# Reading the interface between a minibinder and a VOC family protein

The target is a bacterial VOC family protein.

Target sequence: MTSTTITPFLWFDNTVPQAVEFYTSVFPDAKVEMKSDFIAIFEIQGQRFYALNGGPQFKFTEAVSFFISVDTQEEVDYYWDKLIAGGGEPSMCGWLKDKFGLSWQVIPRKLMEHQASPDRAAAERSQQAMLKMRKIVIADLDKAYAGK

Starting binder sequence: SYLEFLASVNMMMARVYGGVWSELARFVSRLAVEYADNVLEGLELFKAKVKEVMKRRLTPTERKRLKGLVEGIDQLIELERRR

Backbone model:
């Protein structure tokens, strides 16, 4: 019996050591298997990543993003602030680009709970509130959901 | 294996840049097959090959990348020895 694995292979423009240092500073469980000025292998929450300094030929786009599910506003704030640090950019609806151009979504599970609600009017209010946000604010989702 | 990882790295570089990367990609891809049961020896042979290529006339960017590749191979050798 064999198993198949999927490993994100990230292309950087001369920033592999900086990227590995950055991601290990953001994700407390991150582990570096190996790192050089050219290639790296690292792990975040059990997910293996490959990286290489391939030069300016390819750039990250919003067409691929990493989805971070969290429970508390403290966790939203942590990942949002840490991932944008040093030159990243906020976007809408919980999206951001980090300083290397990689896209992330920092999404509280509360949003999905609201959207799955059988109270469709409340779910719609929560969604409309989310569509106007950059960083997600759970209290504002709760307020909209409740009709306040 | 680490030889398969290095083969993928070098094939991606060969696709974009050609030249020495095409030669290295063919070499390490053969090692990944022939040394599947002796990855450590394959890594040592690939390191030697990269160092041979580094004796050639290269651009500064190519030289920097190959130096980083050798440094990476050294780490992979150390990791493989722990198995």
């Amino acid at each position: 019996m064999t198993s198949t694995t999927i490993t994100p292979f990230l292309w950087f423009d001369n920033t592999v050591p900086q990227a590995v240092e950055f991601y290990t500073s953001v994700f407390p469980d991150a582990k570096v298997e190996m790192k050089s000025d050219f290639i790296a292998i690292f792990e975040i929450q059990g997910q293996r990543f490959y990286a290489l300094n391939g030069g300016p030929q390819f750039k990250f786009t919003e067409a691929v993003s990493f989805f971070i599910s969290v429970d508390t506003q403290e966790e939203v704030d942590y990942y949002w602030d840490k991932l944008i640090a040093g030159g990243g950019e906020p976007s809408m609806c919980g999206w951001l680009k980090d300083k290397f151009g990689l896209s992330w979504q920092v999404i509280p599970r509360k949003l999905m709970e609201h959207q799955a609600s059988p109270d469709r009017a409340a779910a719609e209010r929560s969604q409309q509130a989310m569509l106007k946000m950059r960083k997600i604010v759970i209290a504002d989702l709760d307020k909209a959901y409740a009709g306040k | 294996s680490y030889l398969e990882f290095l083969a993928s790295v070098n094939m991606m570089m060969a696709r974009v840049y050609g030249g020495v990367w095409s030669e290295l990609a063919r070499f390490v891809s053969r090692l990944a097959v022939e040394y599947a049961d002796n990855v450590l020896e394959g890594l040592e042979l690939f390191k030697a090959k990269v160092k041979e290529v580094m004796k050639r006339r290269l651009t500064p960017t190519e030289r920097k990348r190959l130096k980083g590749l050798v440094e990476g191979i050294d780490q992979l050798i150390e990791l493989e020895r722990r198995r």

All structures and binding outcomes here are computed, not measured.

## Helix 4 and its neighbours

The first candidate puts lysine in place of binder Leu69 and phenylalanine in place of Leu79. These leucines rest on target Phe38 and Glu33, respectively. Do the mutations make this a weaker binder?

Prediction: Yes, far weaker. No reliable bound arrangement emerges, so there are no new contacts to read. A charge beside the Phe38 ring is a plausible cost, but either mutation could be responsible. The starting design remains the reference, the best design so far.

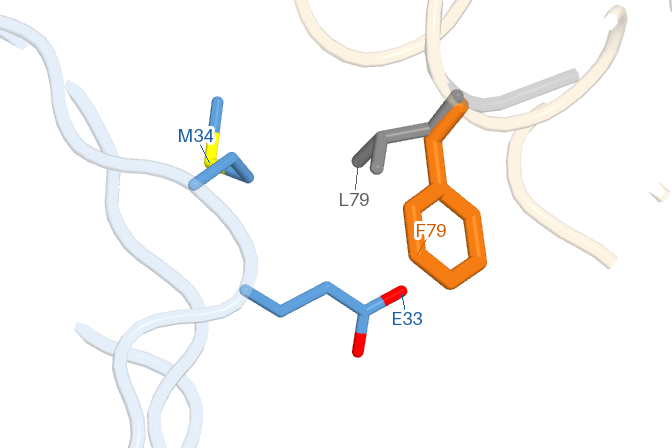
Phenylalanine in place of binder Leu79, with the old side chain gray, the new one orange, and target Glu33 and Met34 blue. Only one of the repeated predictions is pictured each time, with dashes for its possible hydrogen bonds; the description keeps to bonds found in a majority of the models.

Now take arginine in place of binder Met11, which has no steady target contact, and asparagine in place of Arg65, which lies against target Phe38. Can this pair be regarded as beneficial?

Prediction: Yes, it is beneficial. Asn65 keeps the Phe38 contact and adds a hydrogen bond to target Asn53, while Arg11 finds no lasting partner. The short amide may suit this partly polar site, though its effect is not isolated. Both mutations enter the reference.

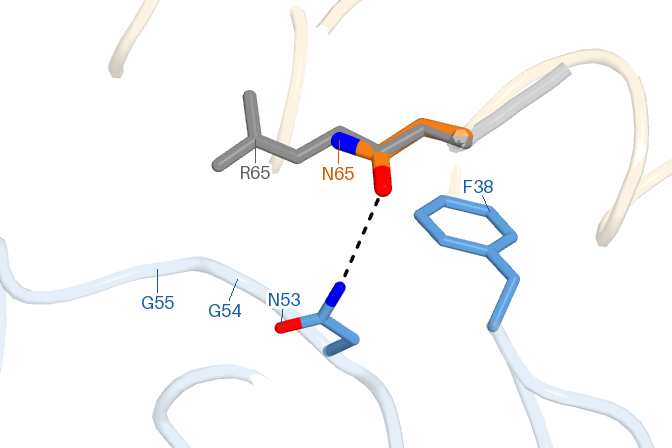
Asparagine in place of binder Arg65, with target Phe38, Asn53, Gly54 and Gly55.

Binder Leu69 touches target Phe38, and Leu76 touches target Met34. Does methionine in place of each leucine represent an improvement?

Prediction: No; binding is neither better nor worse. Each methionine keeps the same partner, suggesting that both sites accept another flexible hydrophobic side chain. The reference keeps its leucines.

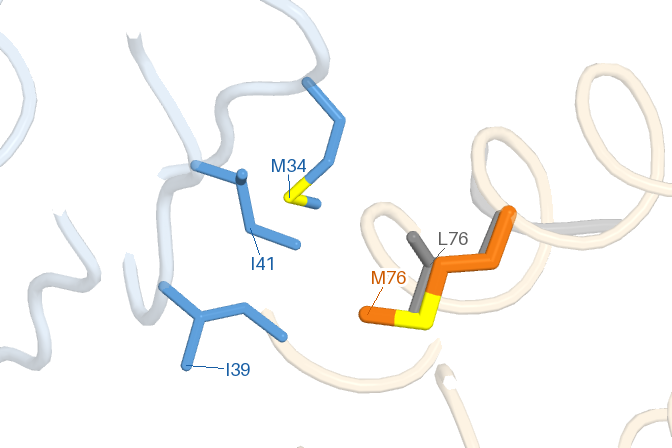
Methionine in place of binder Leu76, with target Met34, Ile39 and Ile41.

This candidate has histidine in place of binder Asn65, the partner of target Phe38 and Asn53, and methionine in place of Leu76, beside target Met34. Does it compromise recognition?

Prediction: Yes, recognition is compromised. Both positions keep their packing, but His65 lacks the bond to Asn53. Since Met76 is tolerated in the previous candidate, histidine is the likelier cause. The reference stands.

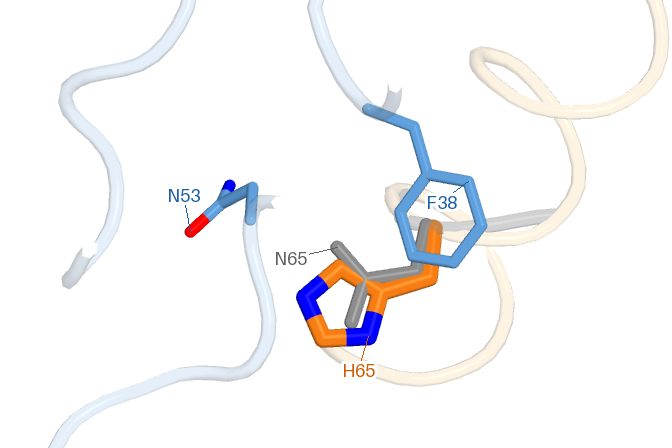
Histidine in place of binder Asn65, with target Phe38 and Asn53.

Consider glutamate in place of binder Val33, a helix 2 residue without steady target contact, and methionine in place of Asn65, which meets target Phe38 and Asn53. Is binding enhanced?

Prediction: No, it is essentially unaltered, and the reference stays. Met65 touches Phe38 without bonding to Asn53, while binder Leu79 gains contact with target Met34. The hydrogen bond appears dispensable here, perhaps because packing compensates.

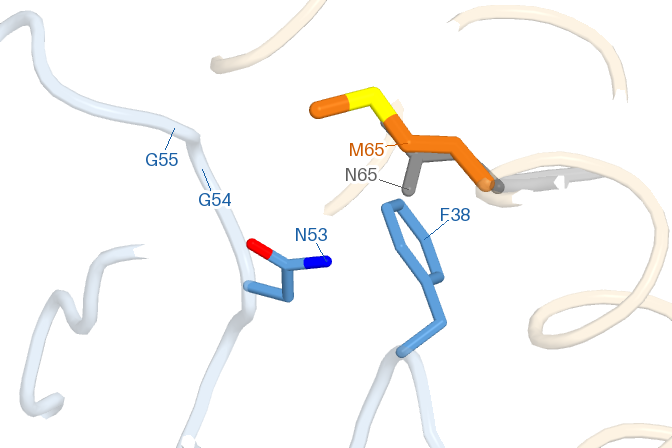
Methionine in place of binder Asn65, with target Phe38, Asn53, Gly54 and Gly55.

Binder Asn65 again offers its contacts with target Phe38 and Asn53, and Leu76 its contact with target Met34. What do aspartate in place of Asn65 and phenylalanine in place of Leu76 do to binding?

Prediction: They impair it, and neither is kept. Asp65 retains both partners, and Phe76 reaches target Met34, Ile39 and Ile41, but binder Tyr2 loses Ile41. The ring may displace Tyr2, or the new charge may be costly to bury.

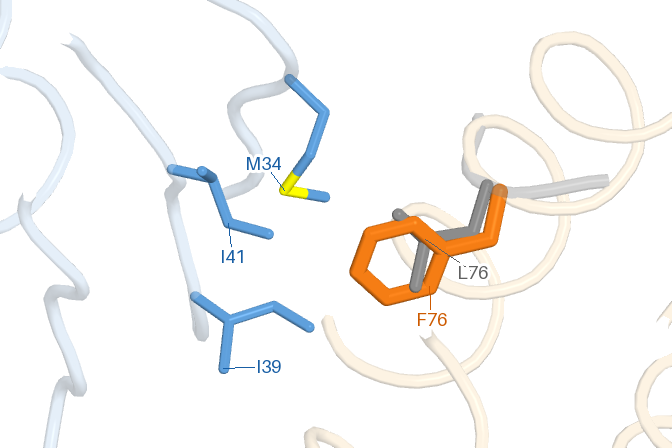
Phenylalanine in place of binder Leu76, with target Met34, Ile39 and Ile41.

Binder Ser8, on helix 1, grazes target Phe9, while Gly72, on helix 4, just brushes target Met34, Ser36 and Ile39. Do methionine in place of Ser8 and tryptophan in place of Gly72 weaken binding?

Prediction: Yes, greatly. Met8 settles on Phe9, Trp72 on target Met34, Phe38 and Ile39, and binder Lys64 on target Asp37. However, binder Tyr2 loses target Glu33 and Ile41, including its hydrogen bond. The bulky indole may wedge the surfaces apart. The reference is retained.

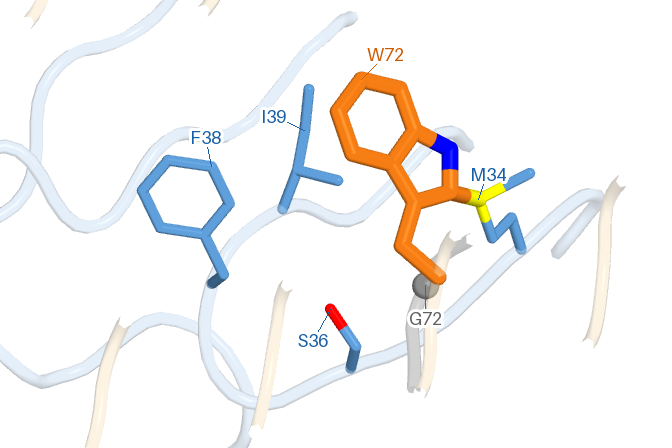
Tryptophan in place of binder Gly72, with target Met34, Ser36, Phe38 and Ile39.

Take glutamine in place of binder Asn65, which contacts target Phe38 and Asn53, with tyrosine in place of Leu79, which leans on target Glu33. Is this beneficial for engaging the target?

Prediction: No, it is strongly detrimental. Tyr79 bonds to the Glu33 backbone and touches target Glu33 and Met34, but Gln65 loses Asn53 and scarcely reaches Phe38. Binder Gly68 and Gln75 also lose their hydrogen bonds to target Ser36 and Lys35, suggesting that helix 4 shifts. Neither mutation is carried forward.

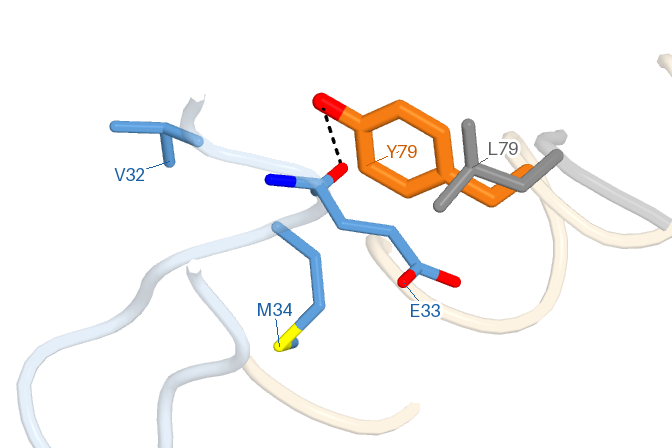
Tyrosine in place of binder Leu79, with target Val32, Glu33 and Met34.

## Helix 1 and the target's aromatic surface

Binder Tyr17 hydrogen-bonds to the backbone of target Gly54, while Lys64 lightly touches target Asn14 and Asp37. Do tryptophan in place of Tyr17 and leucine in place of Lys64 represent an improvement?

Prediction: No, a regression, so the reference holds. Trp17 keeps the bond and adds contact with target Pro56, while Leu64 has no steady partner. These contacts do not readily explain the decline.

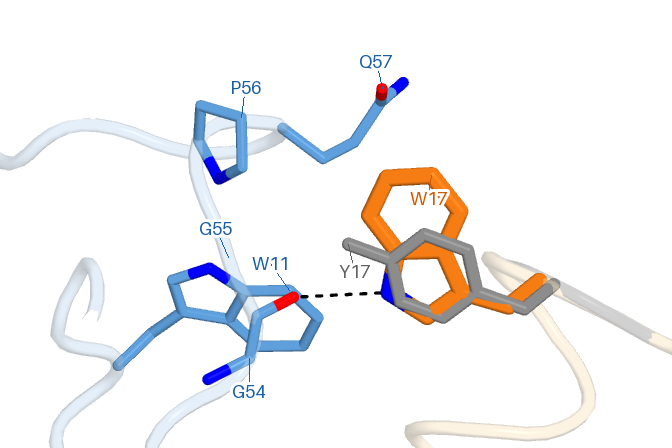
Tryptophan in place of binder Tyr17, with target Trp11 and the loop from Gly54 to Gln57.

Binder Met12 lies against target Trp11, and Trp21, on helix 2, against target Phe38. Do glycine in place of Met12 and lysine in place of Trp21 compromise recognition?

Prediction: Yes, recognition is compromised. Gly12 hardly reaches Trp11, Lys21 makes no lasting contact, and binder Asn65 loses its bond to target Asn53, although binder Leu79 gains target Met34. Lost aromatic packing and glycine's tendency to loosen helices could both contribute. The candidate is set aside.

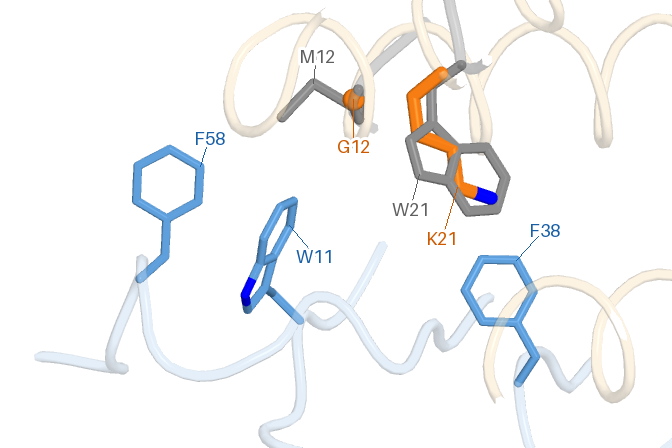
Glycine in place of binder Met12 and lysine in place of Trp21, with target Trp11, Phe38 and Phe58.

Binder Phe5 nestles among target Phe9, Ile39, Ile41 and Tyr50, and Ser8 skims that same Phe9. Is binding enhanced by histidine in place of Phe5 and methionine in place of Ser8?

Prediction: No, it is diminished. Met8 contacts Phe9 and Tyr50, but His5 keeps only Tyr50. Binder Tyr2 and Val9 also lose target Ile41 and Phe38, respectively. The smaller, more polar ring probably suits this hydrophobic patch less well. The reference is unchanged.

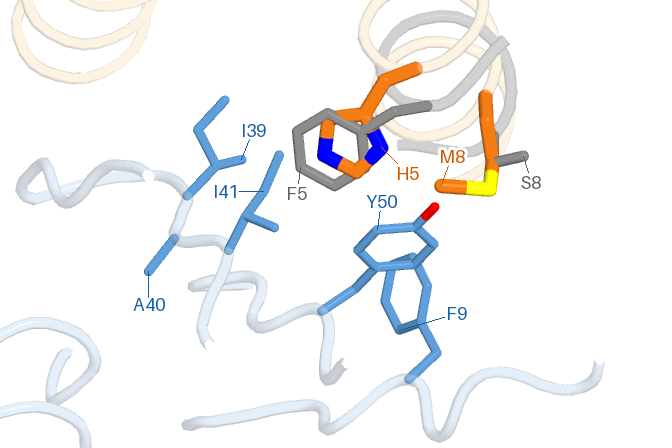
Histidine in place of binder Phe5 and methionine in place of Ser8, with target Phe9, Ile39, Ile41 and Tyr50.

Binder Asn10 has no steady partner, whereas Met12 touches target Trp11. What do methionine in place of Asn10 and alanine in place of Met12 do to binding?

Prediction: They enhance it. Met10 joins the side chains around target Phe38. Ala12 only grazes target Trp11 and Leu52, but binder Val9 now rests on Leu52. Added hydrophobic contact, a closer fit of helix 1, or both may account for the gain. This candidate becomes the reference.

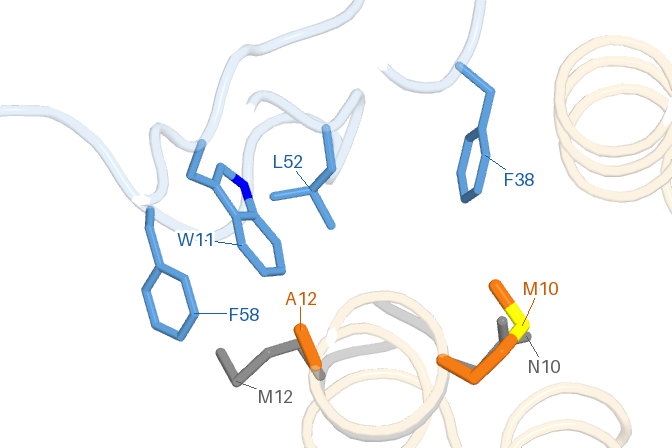
Alanine in place of binder Met12 and methionine in place of Asn10, with target Trp11, Phe38, Leu52 and Phe58.

Now consider glutamine in place of binder Ala12, which brushes target Trp11 and Leu52, and glutamate in place of Ala48, a helix 3 residue without steady target contact. Is this an improvement?

Prediction: No; binding is about the same. Gln12 touches target Phe9 and Leu52, binder Phe5 regains Phe9, and Glu48 stays unengaged. Extra contact at position 12 seems to offer little, and the reference keeps both alanines.

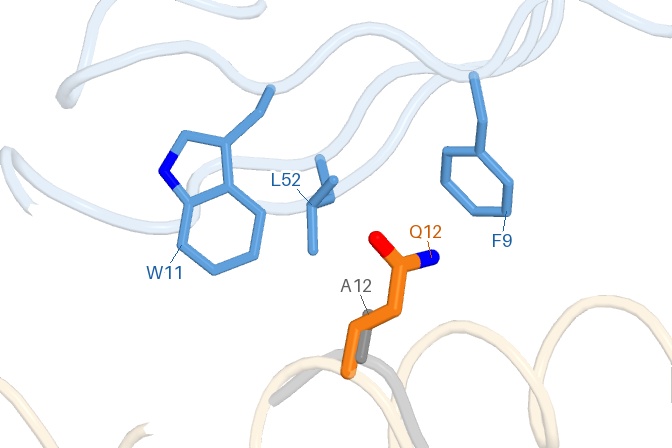
Glutamine in place of binder Ala12, with target Phe9, Trp11 and Leu52.

## The target's loops and adjoining strands

In the current reference, binder Lys64 hydrogen-bonds to target Asn14, and Asn65 still meets target Phe38 and Asn53. Do arginine in place of Lys64 and methionine in place of Asn65 compromise recognition?

Prediction: Yes, recognition suffers, and the reference stays. Arg64 has no stable partner, and Met65 keeps only Phe38. Binder Val9 and Met13 leave target Leu52, while binder Met13 and Tyr17 gain target Gly54, and Leu79 gains target Met34. As Met65 is tolerated earlier, the cost may come from arginine or from losing both hydrogen bonds together.

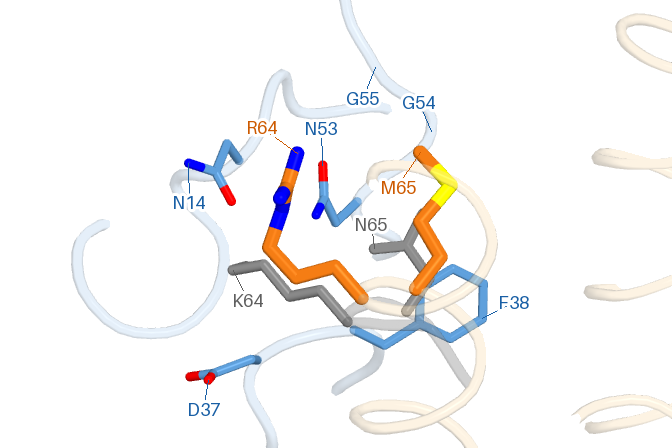
Methionine in place of binder Asn65 and arginine in place of Lys64, with target Asn14, Asp37, Phe38 and Asn53.

Take asparagine in place of binder Arg15, which just reaches target Phe58, and tyrosine in place of Asn65, the partner of target Phe38 and Asn53. Is binding enhanced?

Prediction: No, it is diminished. Asn15 makes no steady contact, and Tyr65 keeps Phe38 but bonds to the backbone of target Gly55 instead of Asn53. Binder Met13 gains target Gly54, while Val9 loses target Leu52. The larger ring may alter how the binder sits. Neither mutation is kept.

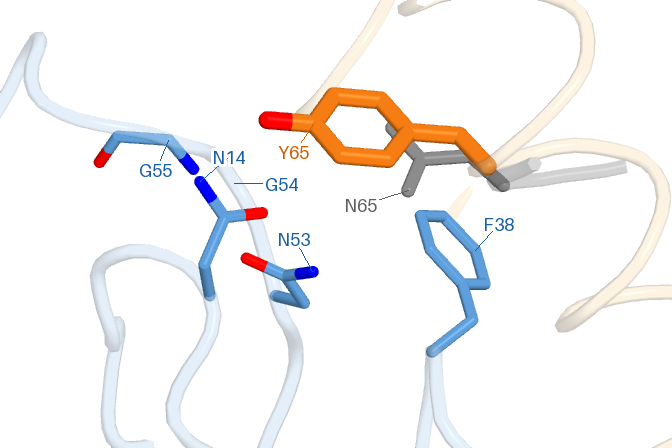
Tyrosine in place of binder Asn65, with target Phe38, Asn53, Gly54 and Gly55.

Binder Ala12 lightly touches target Trp11 and Leu52, and the backbone of Gly68 hydrogen-bonds to target Ser36. Do phenylalanine in place of Ala12 and asparagine in place of Gly68 make a weaker binder?

Prediction: Yes, much weaker. Phe12 meets target Trp11 and Phe58, and Asn68 meets target Asp37 and Phe38. Yet the hydrogen bonds to target Ser36, Asn14 and Asn53 vanish, as does binder Val9's contact with Leu52. A side chain at position 68 may push helix 4 away, though Phe12 could also crowd the interface. The reference stands.

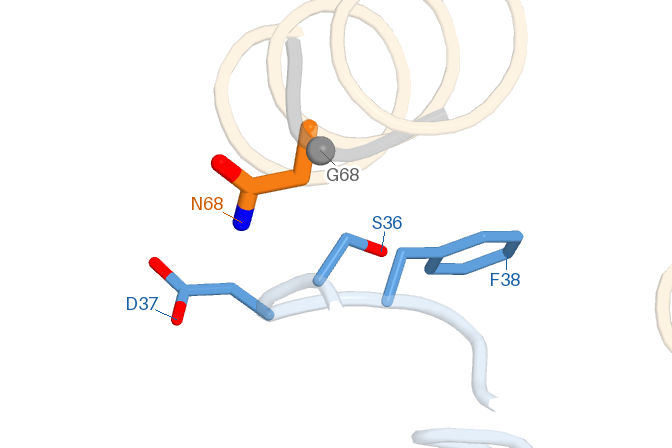
Asparagine in place of binder Gly68, with target Ser36, Asp37 and Phe38.

Binder Phe5 covers target Ile39, Ile41 and Tyr50, and Tyr17 bonds to the backbone of target Gly54. Can arginine in place of Phe5 and isoleucine in place of Tyr17 be regarded as beneficial?

Prediction: No, they are highly detrimental, and neither is kept. The complex cannot be modelled with confidence. Plausibly, arginine brings charge to a hydrophobic patch while isoleucine removes a hydrogen-bonding group.

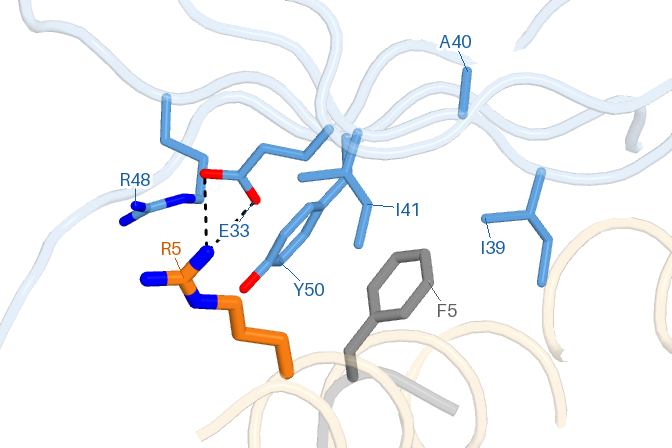
Arginine in place of binder Phe5, with target Glu33, Ile39, Ile41, Arg48 and Tyr50.

## The whole interface

The best design overall carries methionine in place of Asn10, arginine in place of Met11, alanine in place of Met12 and asparagine in place of Arg65. It is predicted to bind far better than the start, with a confidently modelled interface.

Final binder sequence: SYLEFLASVMRAMARVYGGVWSELARFVSRLAVEYADNVLEGLELFKAKVKEVMKRRLTPTERKNLKGLVEGIDQLIELERRR

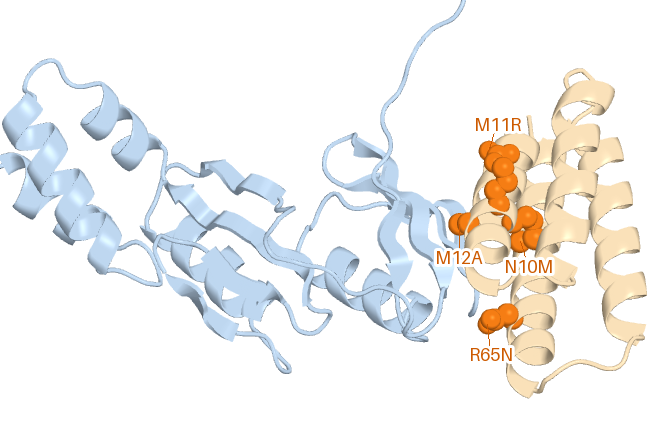
The final complex, with the target pale blue, the binder pale orange and the side chains that differ from the start as orange spheres.

The predictions favor hydrophobic cover for target Phe38, supplied by binder Val9, Met10, Met13, Trp21 and Leu69. They also favor an aromatic, nonpolar binder Phe5 over target Ile39, Ile41 and Tyr50. Binder Val16 and Leu76 extend the nonpolar surface to target Trp11 and Met34, respectively, while alanine suffices at position 12.

Around this core, the favored design makes hydrogen bonds from binder Tyr2, Tyr17, Lys64, Asn65, Gly68 and Gln75 to target Glu33, Gly54, Asn14, Asn53, Ser36 and Lys35, in that order. Position 65 appears best served by a short, neutral amide, although methionine matches it in one pairing.

Because the mutations come in pairs, warnings about single positions remain inferences. The predictions argue against charge at binder positions 5, 21 and 69, against enlarging Gly68 or Gly72, and against bulk that adds local contact at the expense of hydrogen bonds elsewhere.